A binder for this site has to cover exposed hydrophobic side chains while also satisfying the glutamates and backbone groups around them. Phenylalanine and methionine favor a nonpolar partner, but their polar neighbors give up water reluctantly unless offered a hydrogen bond or an opposite charge. The target is a Cro/C1-type helix-turn-helix domain protein from unclassified Caudoviricetes, and the binder is an 84-residue helical minibinder.

Target sequence: MKSNKMNIPVSINVCCAKHGKSKKEFAEFLGIKSQTLSNWLGGRTKPNIFQLEMMAAFFEMTIDEFIKIGA

Starting binder: SRREEVRRLLALLRRIPEDLVRRVREAIERKDRERARRMADILRRLARLAIAQIRARGADEAVEEYERAYSQVTRLVERFLASQ

Predicted complex (target, then binder):
């Protein structure tokens, strides 16, 4: 059994689709540029904990719920 | 610079409440107690982390201002939940 516990790009993609939110709306809420989001989705950089909490807030869930979606 | 980082963070923290306040008002209007409760929990956690970010940047003088602005939203939700 693999021990990978989180995959933030998957959480973002699934939640945006599930909640009918565009990547543009998501990036605007977080106050980030499209390139920052692209870097996260491509695995080149990682969001910090405060940014993860903002993501969870955008989708009206806890950070644990958000992370589990991509796990 | 650190001062520019703090200014950007505070600008972000002011804008985020506008979107969340709209959603809170929607939940209250529809009498959706579960959504309102979840939003209150989310807002409390976000506030704790935001304050930590402000302090980590040496901007402790801004904490009270953020807490005051933020608590207005959470009090709205708490009054709704208490009204039964």
């Amino acid at each position: 059994m693999k021990s990978n516990k989180m995959n933030i790009p998957v959480s973002i993609n699934v939640c945006c689709a599930k909640h009918g939110k565009s990547k543009k709306e998501f990036a605007e809420f977080l106050g980030i540029k499209s390139q920052t989001l692209s870097n996260w989705l491509g695995g080149r950089t990682k969001p910090n904990i405060f940014q993860l909490e903002m993501m969870a807030a955008f989708f009206e869930m806890t950070i644990d719920e958000f992370i589990k979606i991509g796990a | 610079s650190r001062r520019e980082e703090v200014r950007r963070l505070l600008a972000l923290l002011r804008r985020i409440p506008e979107d969340l306040v709209r959603r809170v008002r929607e939940a209250i209007e529809r009498k959706d107690r579960e959504r309102a409760r979840r939003m209150a929990d989310i807002l409390r956690r976000l506030a704790r982390l935001a304050i930590a970010q402000i302090r980590a940047r040496g901007a402790d003088e801004a904490v009270e201002e953020y807490e005051r602005a933020y608590s207005q939203v959470t009090r709205l939700v708490e009054r709704f939940l208490a009204s039964q």

At the start, the binder's first two helices lay mostly nonpolar side chains against target F29, F50, M54 and A57, while binder arginines pair with target E53, E60 and E65. Each mutant is made from the best design so far, called the template, and compared with it. All structures and outcomes here are computed predictions, untested at the bench.

## Position 35

What happens with R to Y at position 35, in the binder's second helix?

Result: The change is predicted to be very harmful. Binder R35 forms a salt bridge with target E60, a loop residue, whereas the mutant has no reliable placement on the target. Tyrosine can make hydrogen bonds but has no positive charge, so the lost pairing is the likely cause.

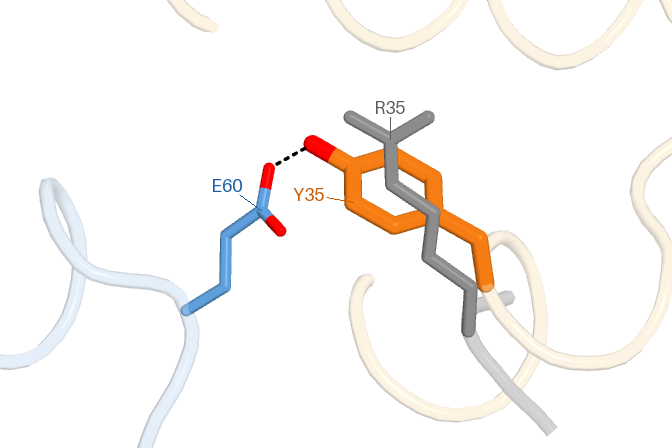
R to Y at position 35 near target E60, with the old side chain in gray, the new one in orange and the target in blue. Only one of the repeated predictions is pictured each time, with dashes for its possible hydrogen bonds; the discussion ignores those that don't recur across predictions.

## Position 46

How does L to R at position 46, further along the second helix, fare?

Result: The mutant underperforms in silico. Leucine rests against target E53 and M54. Arginine instead touches target F29 and hydrogen-bonds to the backbone of E28 and F29. The binder shifts, and its I16 loses target M54. The new bonds apparently do not repay the disturbed packing.

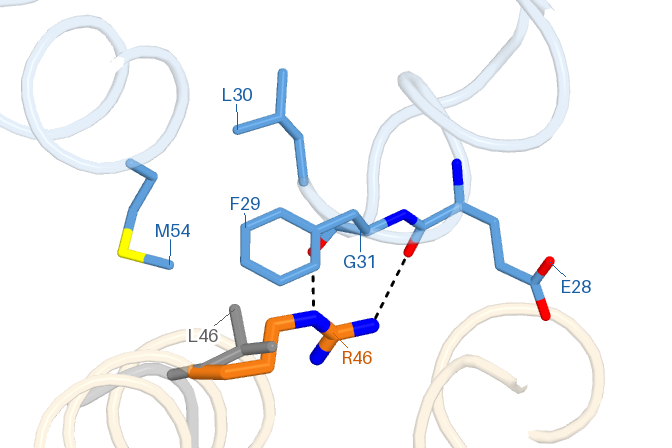
L to R at position 46 with target E28 to G31 and M54, the old binder overlaid on the new pose.

## Positions 35, 39 and 42

What about three second-helix changes: R to Q at position 35, M to A at 39 and I to L at 42?

Result: Together they are predicted to weaken binding greatly. In the template all three residues contact target E60, and binder I42 also meets target A57 and M61. The mutant cannot be placed with confidence. Losing the charge at 35 is again a suspect, but the effects cannot be separated.

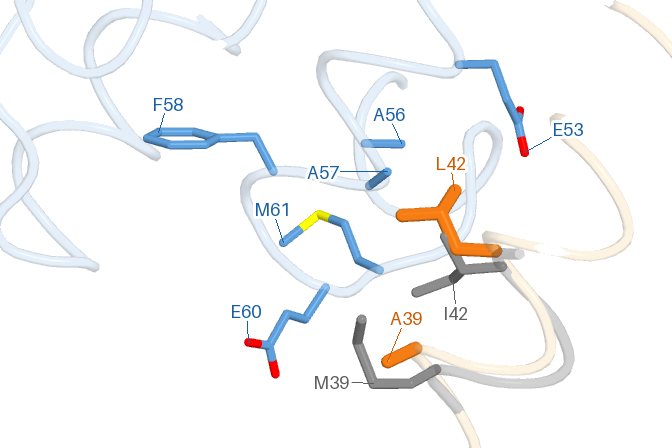
I to L at position 42 and M to A at 39, overlaid on the earlier pose, with target residues including A57, E60 and M61.

## Position 16

What does I to W at position 16, in the first helix, do?

Result: It is predicted to be harmless, with no clear gain. Tryptophan lies against target F29 and M54 just as isoleucine does, suggesting room for a larger hydrophobic group but no reward for it. The template keeps isoleucine.

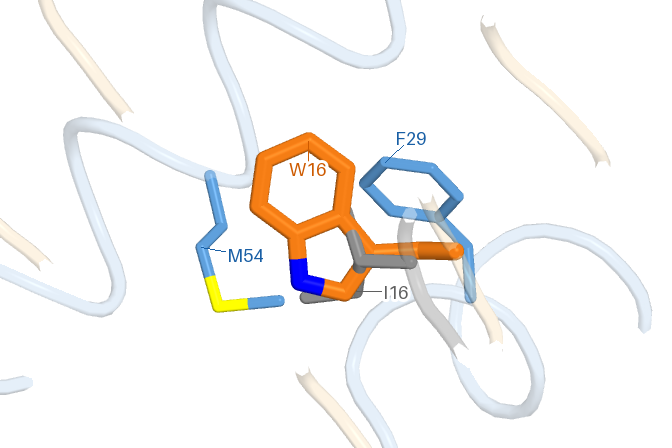
I to W at position 16 beside target F29 and M54.

## Position 46 again

How does the second helix respond to L to E at position 46?

Result: This is a far poorer predicted binder. Leucine's packing against target E53 and M54 gives way to an uncertain pose. Glutamate would put a negative charge beside target E53, and since arginine also does poorly, this position probably needs a nonpolar side chain.

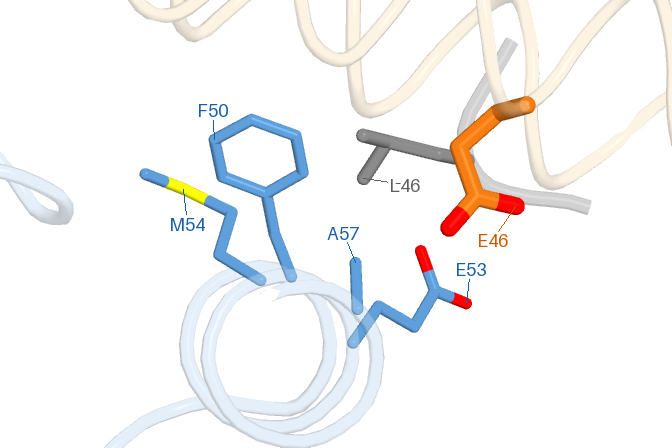
L to E at position 46 with target F50, E53, M54 and A57.

## Position 13

Does L to I at position 13, in the first helix, make a difference?

Result: The mutant is about level with the template in silico and is not kept. Leucine touches target F50, while isoleucine, which branches closer to the backbone, makes no lasting contact. Binder L49, A50 and Q53 also meet that ring, which may make the loss affordable.

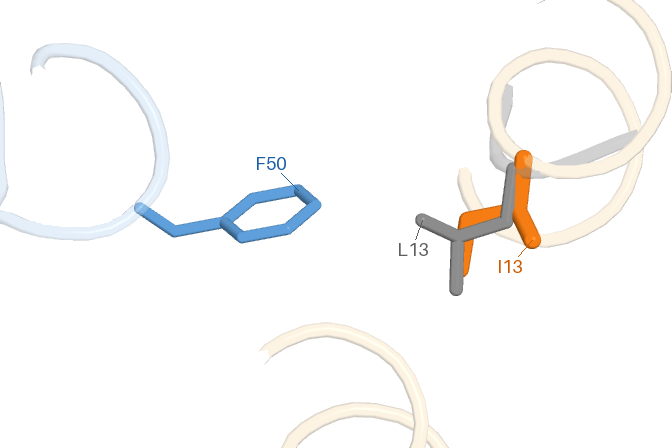
L to I at position 13 near target F50.

## Positions 16, 23 and 42

What follows from I to E at position 16 and R to E at 23 in the first helix, plus I to M at 42 in the second?

Result: The combination is predicted to be very harmful. No dependable pose remains. In the template, I16 covers target F29 and M54, R23 engages target F58 and E60, and I42 meets target A57, E60 and M61. One new glutamate would face hydrophobic surface and the other a like charge, though no change is tested alone.

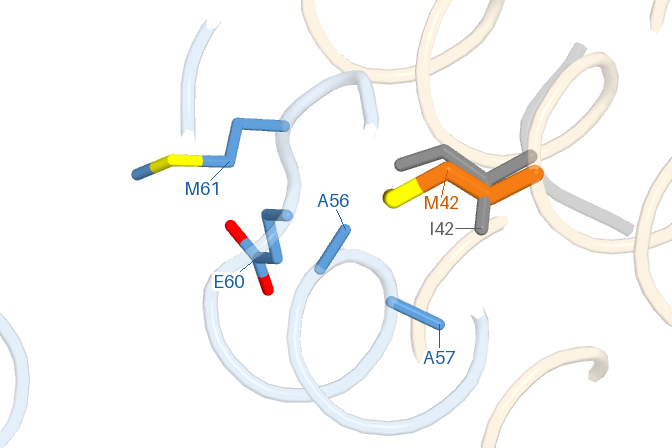
I to M at position 42 with target A56, A57, E60 and M61.

## Position 50

How does A to M at position 50, in the second helix, compare?

Result: Predicted binding is essentially unchanged, so alanine stays. Both side chains touch target F50. Methionine offers more nonpolar surface but finds no new partner, and binder L46 loses its contact with target M54.

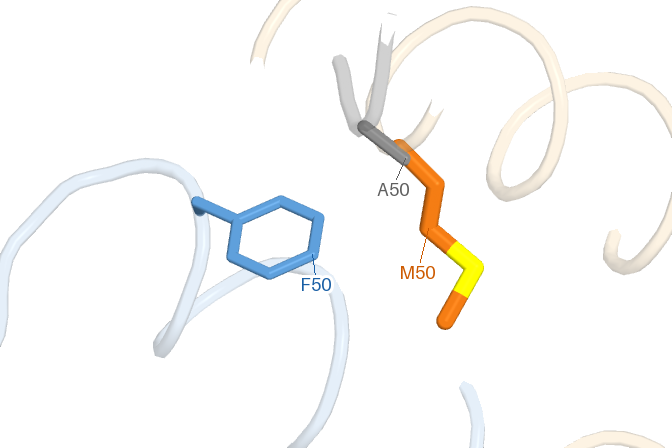
A to M at binder position 50 beside target F50.

## Positions 15, 42 and 45

What if R to H at position 15, in the first helix, joins I to W at 42 and R to Y at 45 in the second?

Result: The mutant underperforms badly in silico. Template R15 hydrogen-bonds to the backbone of target E28, and template R45 pairs with target E53, but the mutant has no trustworthy pose. Removing those arginines could be responsible, as could crowding from tryptophan where isoleucine meets target A57, E60 and M61.

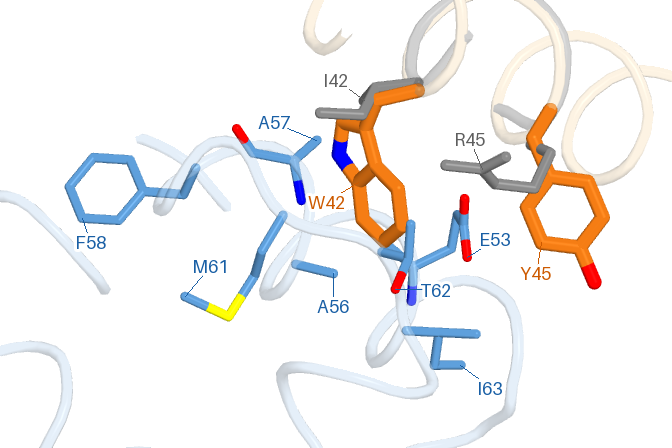
I to W at position 42 and R to Y at 45, overlaid on the earlier pose, with target residues including E53, A57 and M61.

## Position 57

What is the effect of R to L at position 57, late in the second helix?

Result: The change is predicted to be neutral and is not adopted. Neither side chain keeps contact with the target, which probably explains why removing this arginine costs so little.

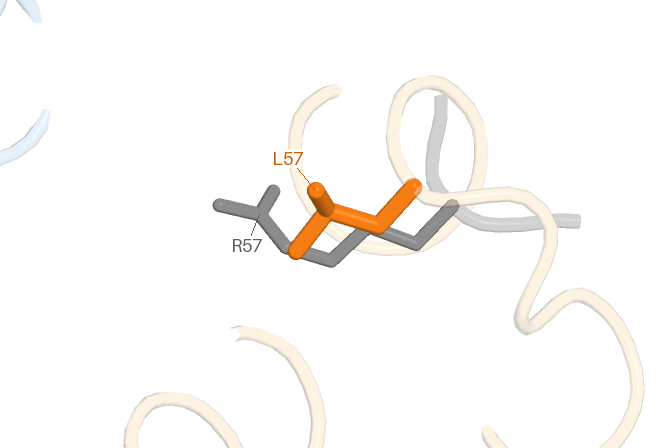
R to L at binder position 57, with no target residue close enough to show.

## Position 13 again

How does L to Y at position 13 work out in the first helix?

Result: It is predicted to be harmless, and leucine stays. Tyrosine takes over the contact with target F50. Pairing aromatic rings seems to offer no advantage here, as leucine, isoleucine and tyrosine all perform similarly.

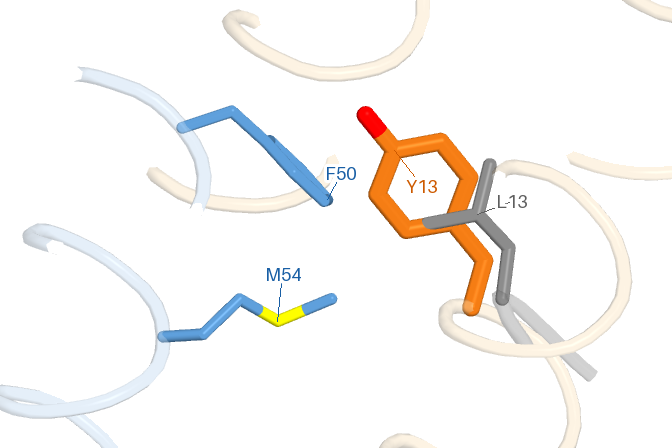
L to Y at position 13 with target F50 and M54.

## Position 39

What comes of M to V at position 39, in the second helix?

Result: The mutant outperforms the starting design in silico and becomes the template. Valine sits against target E60, as methionine does. Elsewhere, binder L46 loses target M54 and binder A50 loses target F50, so the contacts do not explain the gain. Perhaps the shorter side chain has less flexibility to give up in the complex.

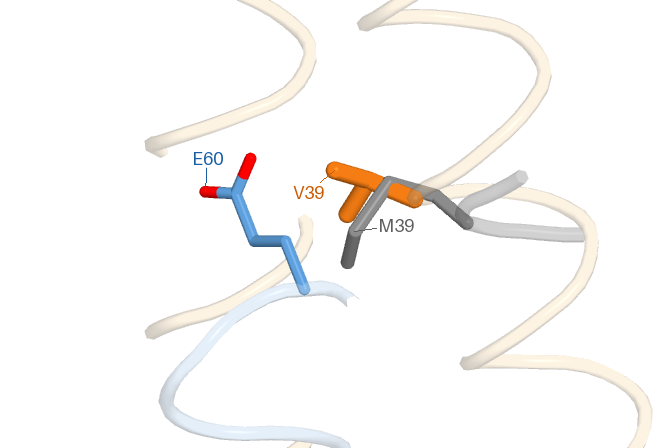
M to V at position 39 beside target E60.

## Positions 12, 41 and 42

What happens with L to H at position 12 in the first helix, alongside D to H at 41 and I to N at 42 in the second?

Result: The set is predicted to strengthen binding, and all three changes enter the template. Binder H12 keeps leucine's contacts with target L30 and M54, adds G31, and hydrogen-bonds to the backbone of F29 and L30. Binder H41 grazes target T62, where aspartate has no steady partner. Binder N42 keeps target A57 and trades packing against E60 and M61 for a hydrogen bond to the M61 backbone.

Binder R35 and R38 also settle against target E60, and binder R45 against target E53. Giving exposed backbone a polar partner plausibly helps, but no single change can take the credit.

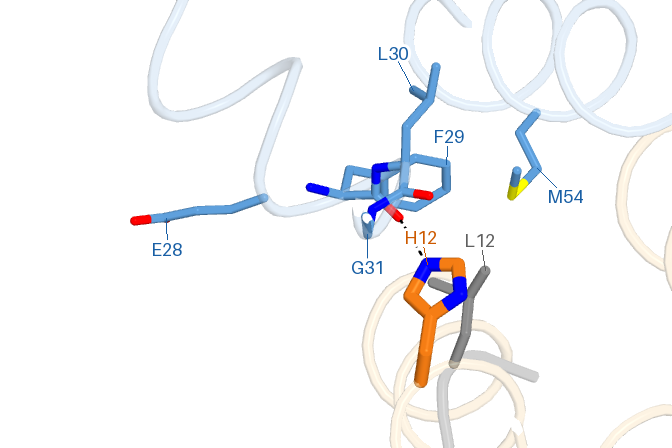
L to H at position 12 with target E28 to G31 and M54.

## Position 66

Does Y to Q at position 66, in the third helix, matter?

Result: The change is predicted to be helpful and is carried forward. Neither residue has a steady contact with the target, so the interface offers no explanation. An effect on the binder's own fold is possible.

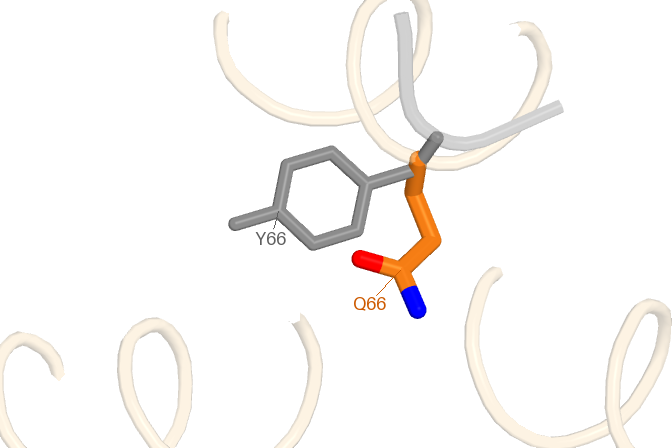
Y to Q at position 66, with no target residue close enough to show.

## Position 12

How does H to E at position 12, in the first helix, fare?

Result: It is predicted to weaken binding sharply. Histidine hydrogen-bonds to the backbone of target F29, L30 and G31 and rests on L30, G31 and M54, whereas glutamate only brushes L30. Binder L46 also loses target A57, although binder L49 gains target I49. A charged glutamate cannot donate hydrogen bonds to backbone carbonyls, and it probably suits this partly nonpolar spot less than histidine or leucine.

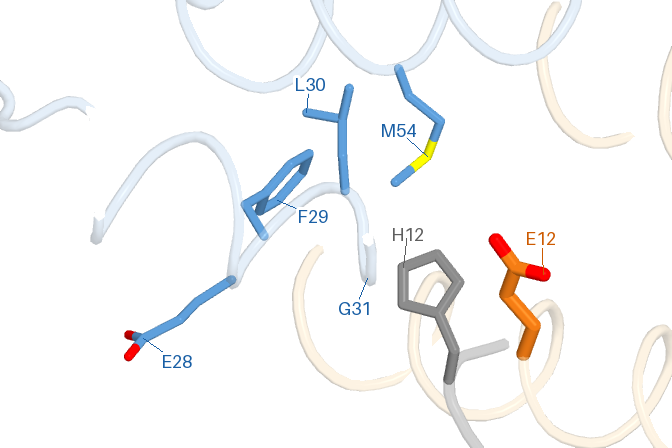
H to E at position 12 with target E28 to G31 and M54.

## Position 59

What does A to Q at position 59, in the loop after the second helix, do?

Result: The mutant is a much poorer predicted binder. Neither residue holds a contact with the target, yet binder H12 loses its packing against target L30 and its backbone bonds to F29 and L30. New contacts from binder R23 to the target A57 backbone and from binder L49 to target I49 apparently do not compensate. A larger loop residue may alter how the helices sit.

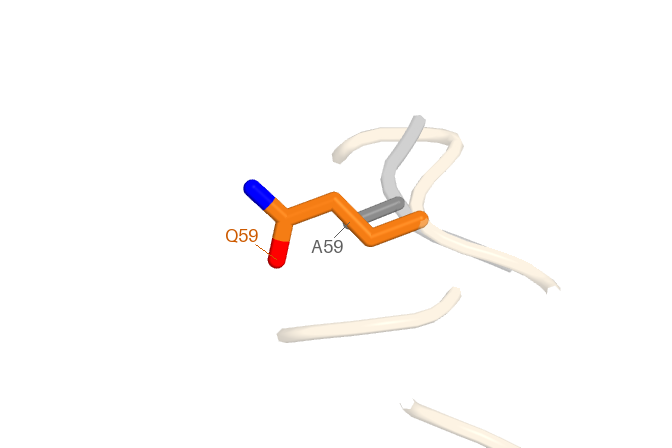
A to Q at position 59, the old binder overlaid on the new pose, with no target residue close enough to show.

## Position 69

What about A to G at position 69, in the third helix?

Result: This change is predicted to be harmful. Neither residue engages the target, and a new hydrogen bond from binder R23 to the target A57 backbone does not account for the decline. Glycine tends to destabilize helices, so the cost may lie within the binder.

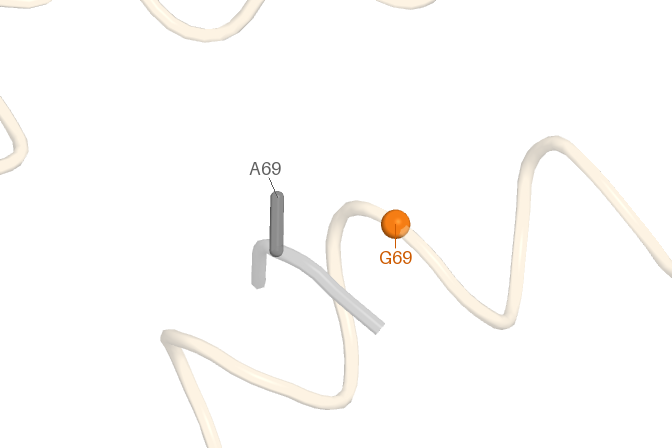
A to G at position 69, with no target residue close enough to show.

## Positions 14, 54 and 59

How do R to K at position 14 in the first helix, I to L at 54 in the second and A to Q at 59 in the loop behave together?

Result: The mutant underperforms by a wide margin in silico. None of these positions steadily touches the target before or after. Binder H12 again loses its bonds to target F29 and L30 and its packing against L30, while binder R15 meets target F50 and binder P17 meets target F29 and M54. The loop change does similar damage alone, so it is probably enough to explain this outcome.

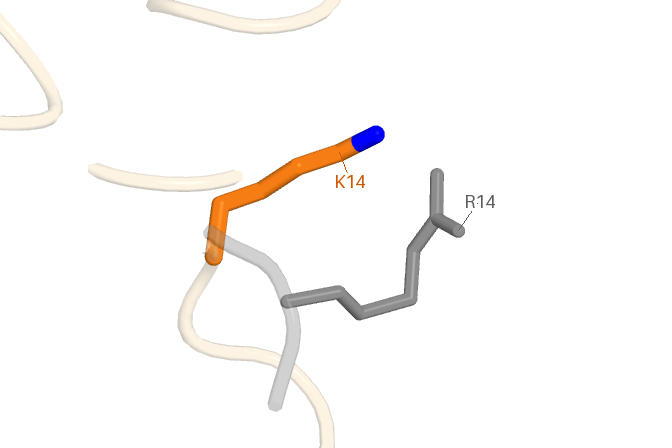
R to K at position 14, the old binder overlaid on the new pose, with no target residue close enough to show.

## The resulting design

The best design is the template reached with Y to Q at position 66. It also carries L to H at 12, M to V at 39, D to H at 41 and I to N at 42. It is a far better predicted binder than the start, with a confidently modelled interface.

Final binder: SRREEVRRLLAHLRRIPEDLVRRVREAIERKDRERARRVAHNLRRLARLAIAQIRARGADEAVEEQERAYSQVTRLVERFLASQ

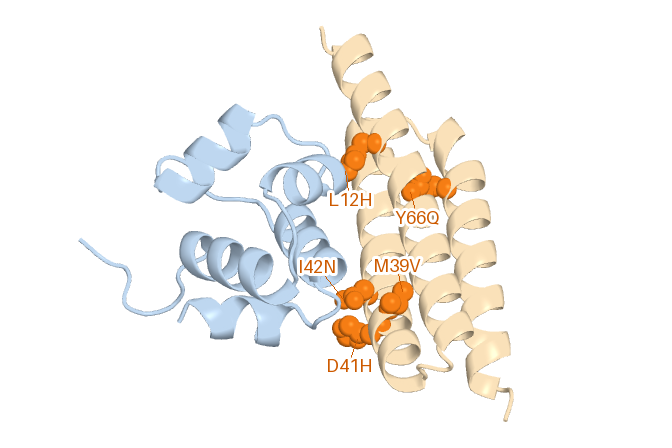
The whole final complex, with the target in pale blue, the binder in pale orange and side chains that differ from the start as orange spheres.

## What this target wants

The predictions favor a nonpolar center, with binder L13, I16, L46 and L49 covering the patch formed by target F50, M54 and A57. Binder positions 13, 16 and 50 accept larger side chains without benefit, while position 46 does better with leucine than with either charge.

Around that center, they favor arginines facing acids: binder R23, R35 and R38 around target E60, with a compact valine at 39, and binder R45 against target E53. Exposed target backbone finds partners in binder H12, at target F29 to G31, and binder N42, at target M61. Their advantage over the starting residues is seen only as a set with binder H41.

The predictions argue against glutamate at binder positions 12 and 46, and against giving up R35. They also disfavor glutamine at loop position 59 and glycine at helical position 69, so even residues that never settle against the target need to be chosen with care.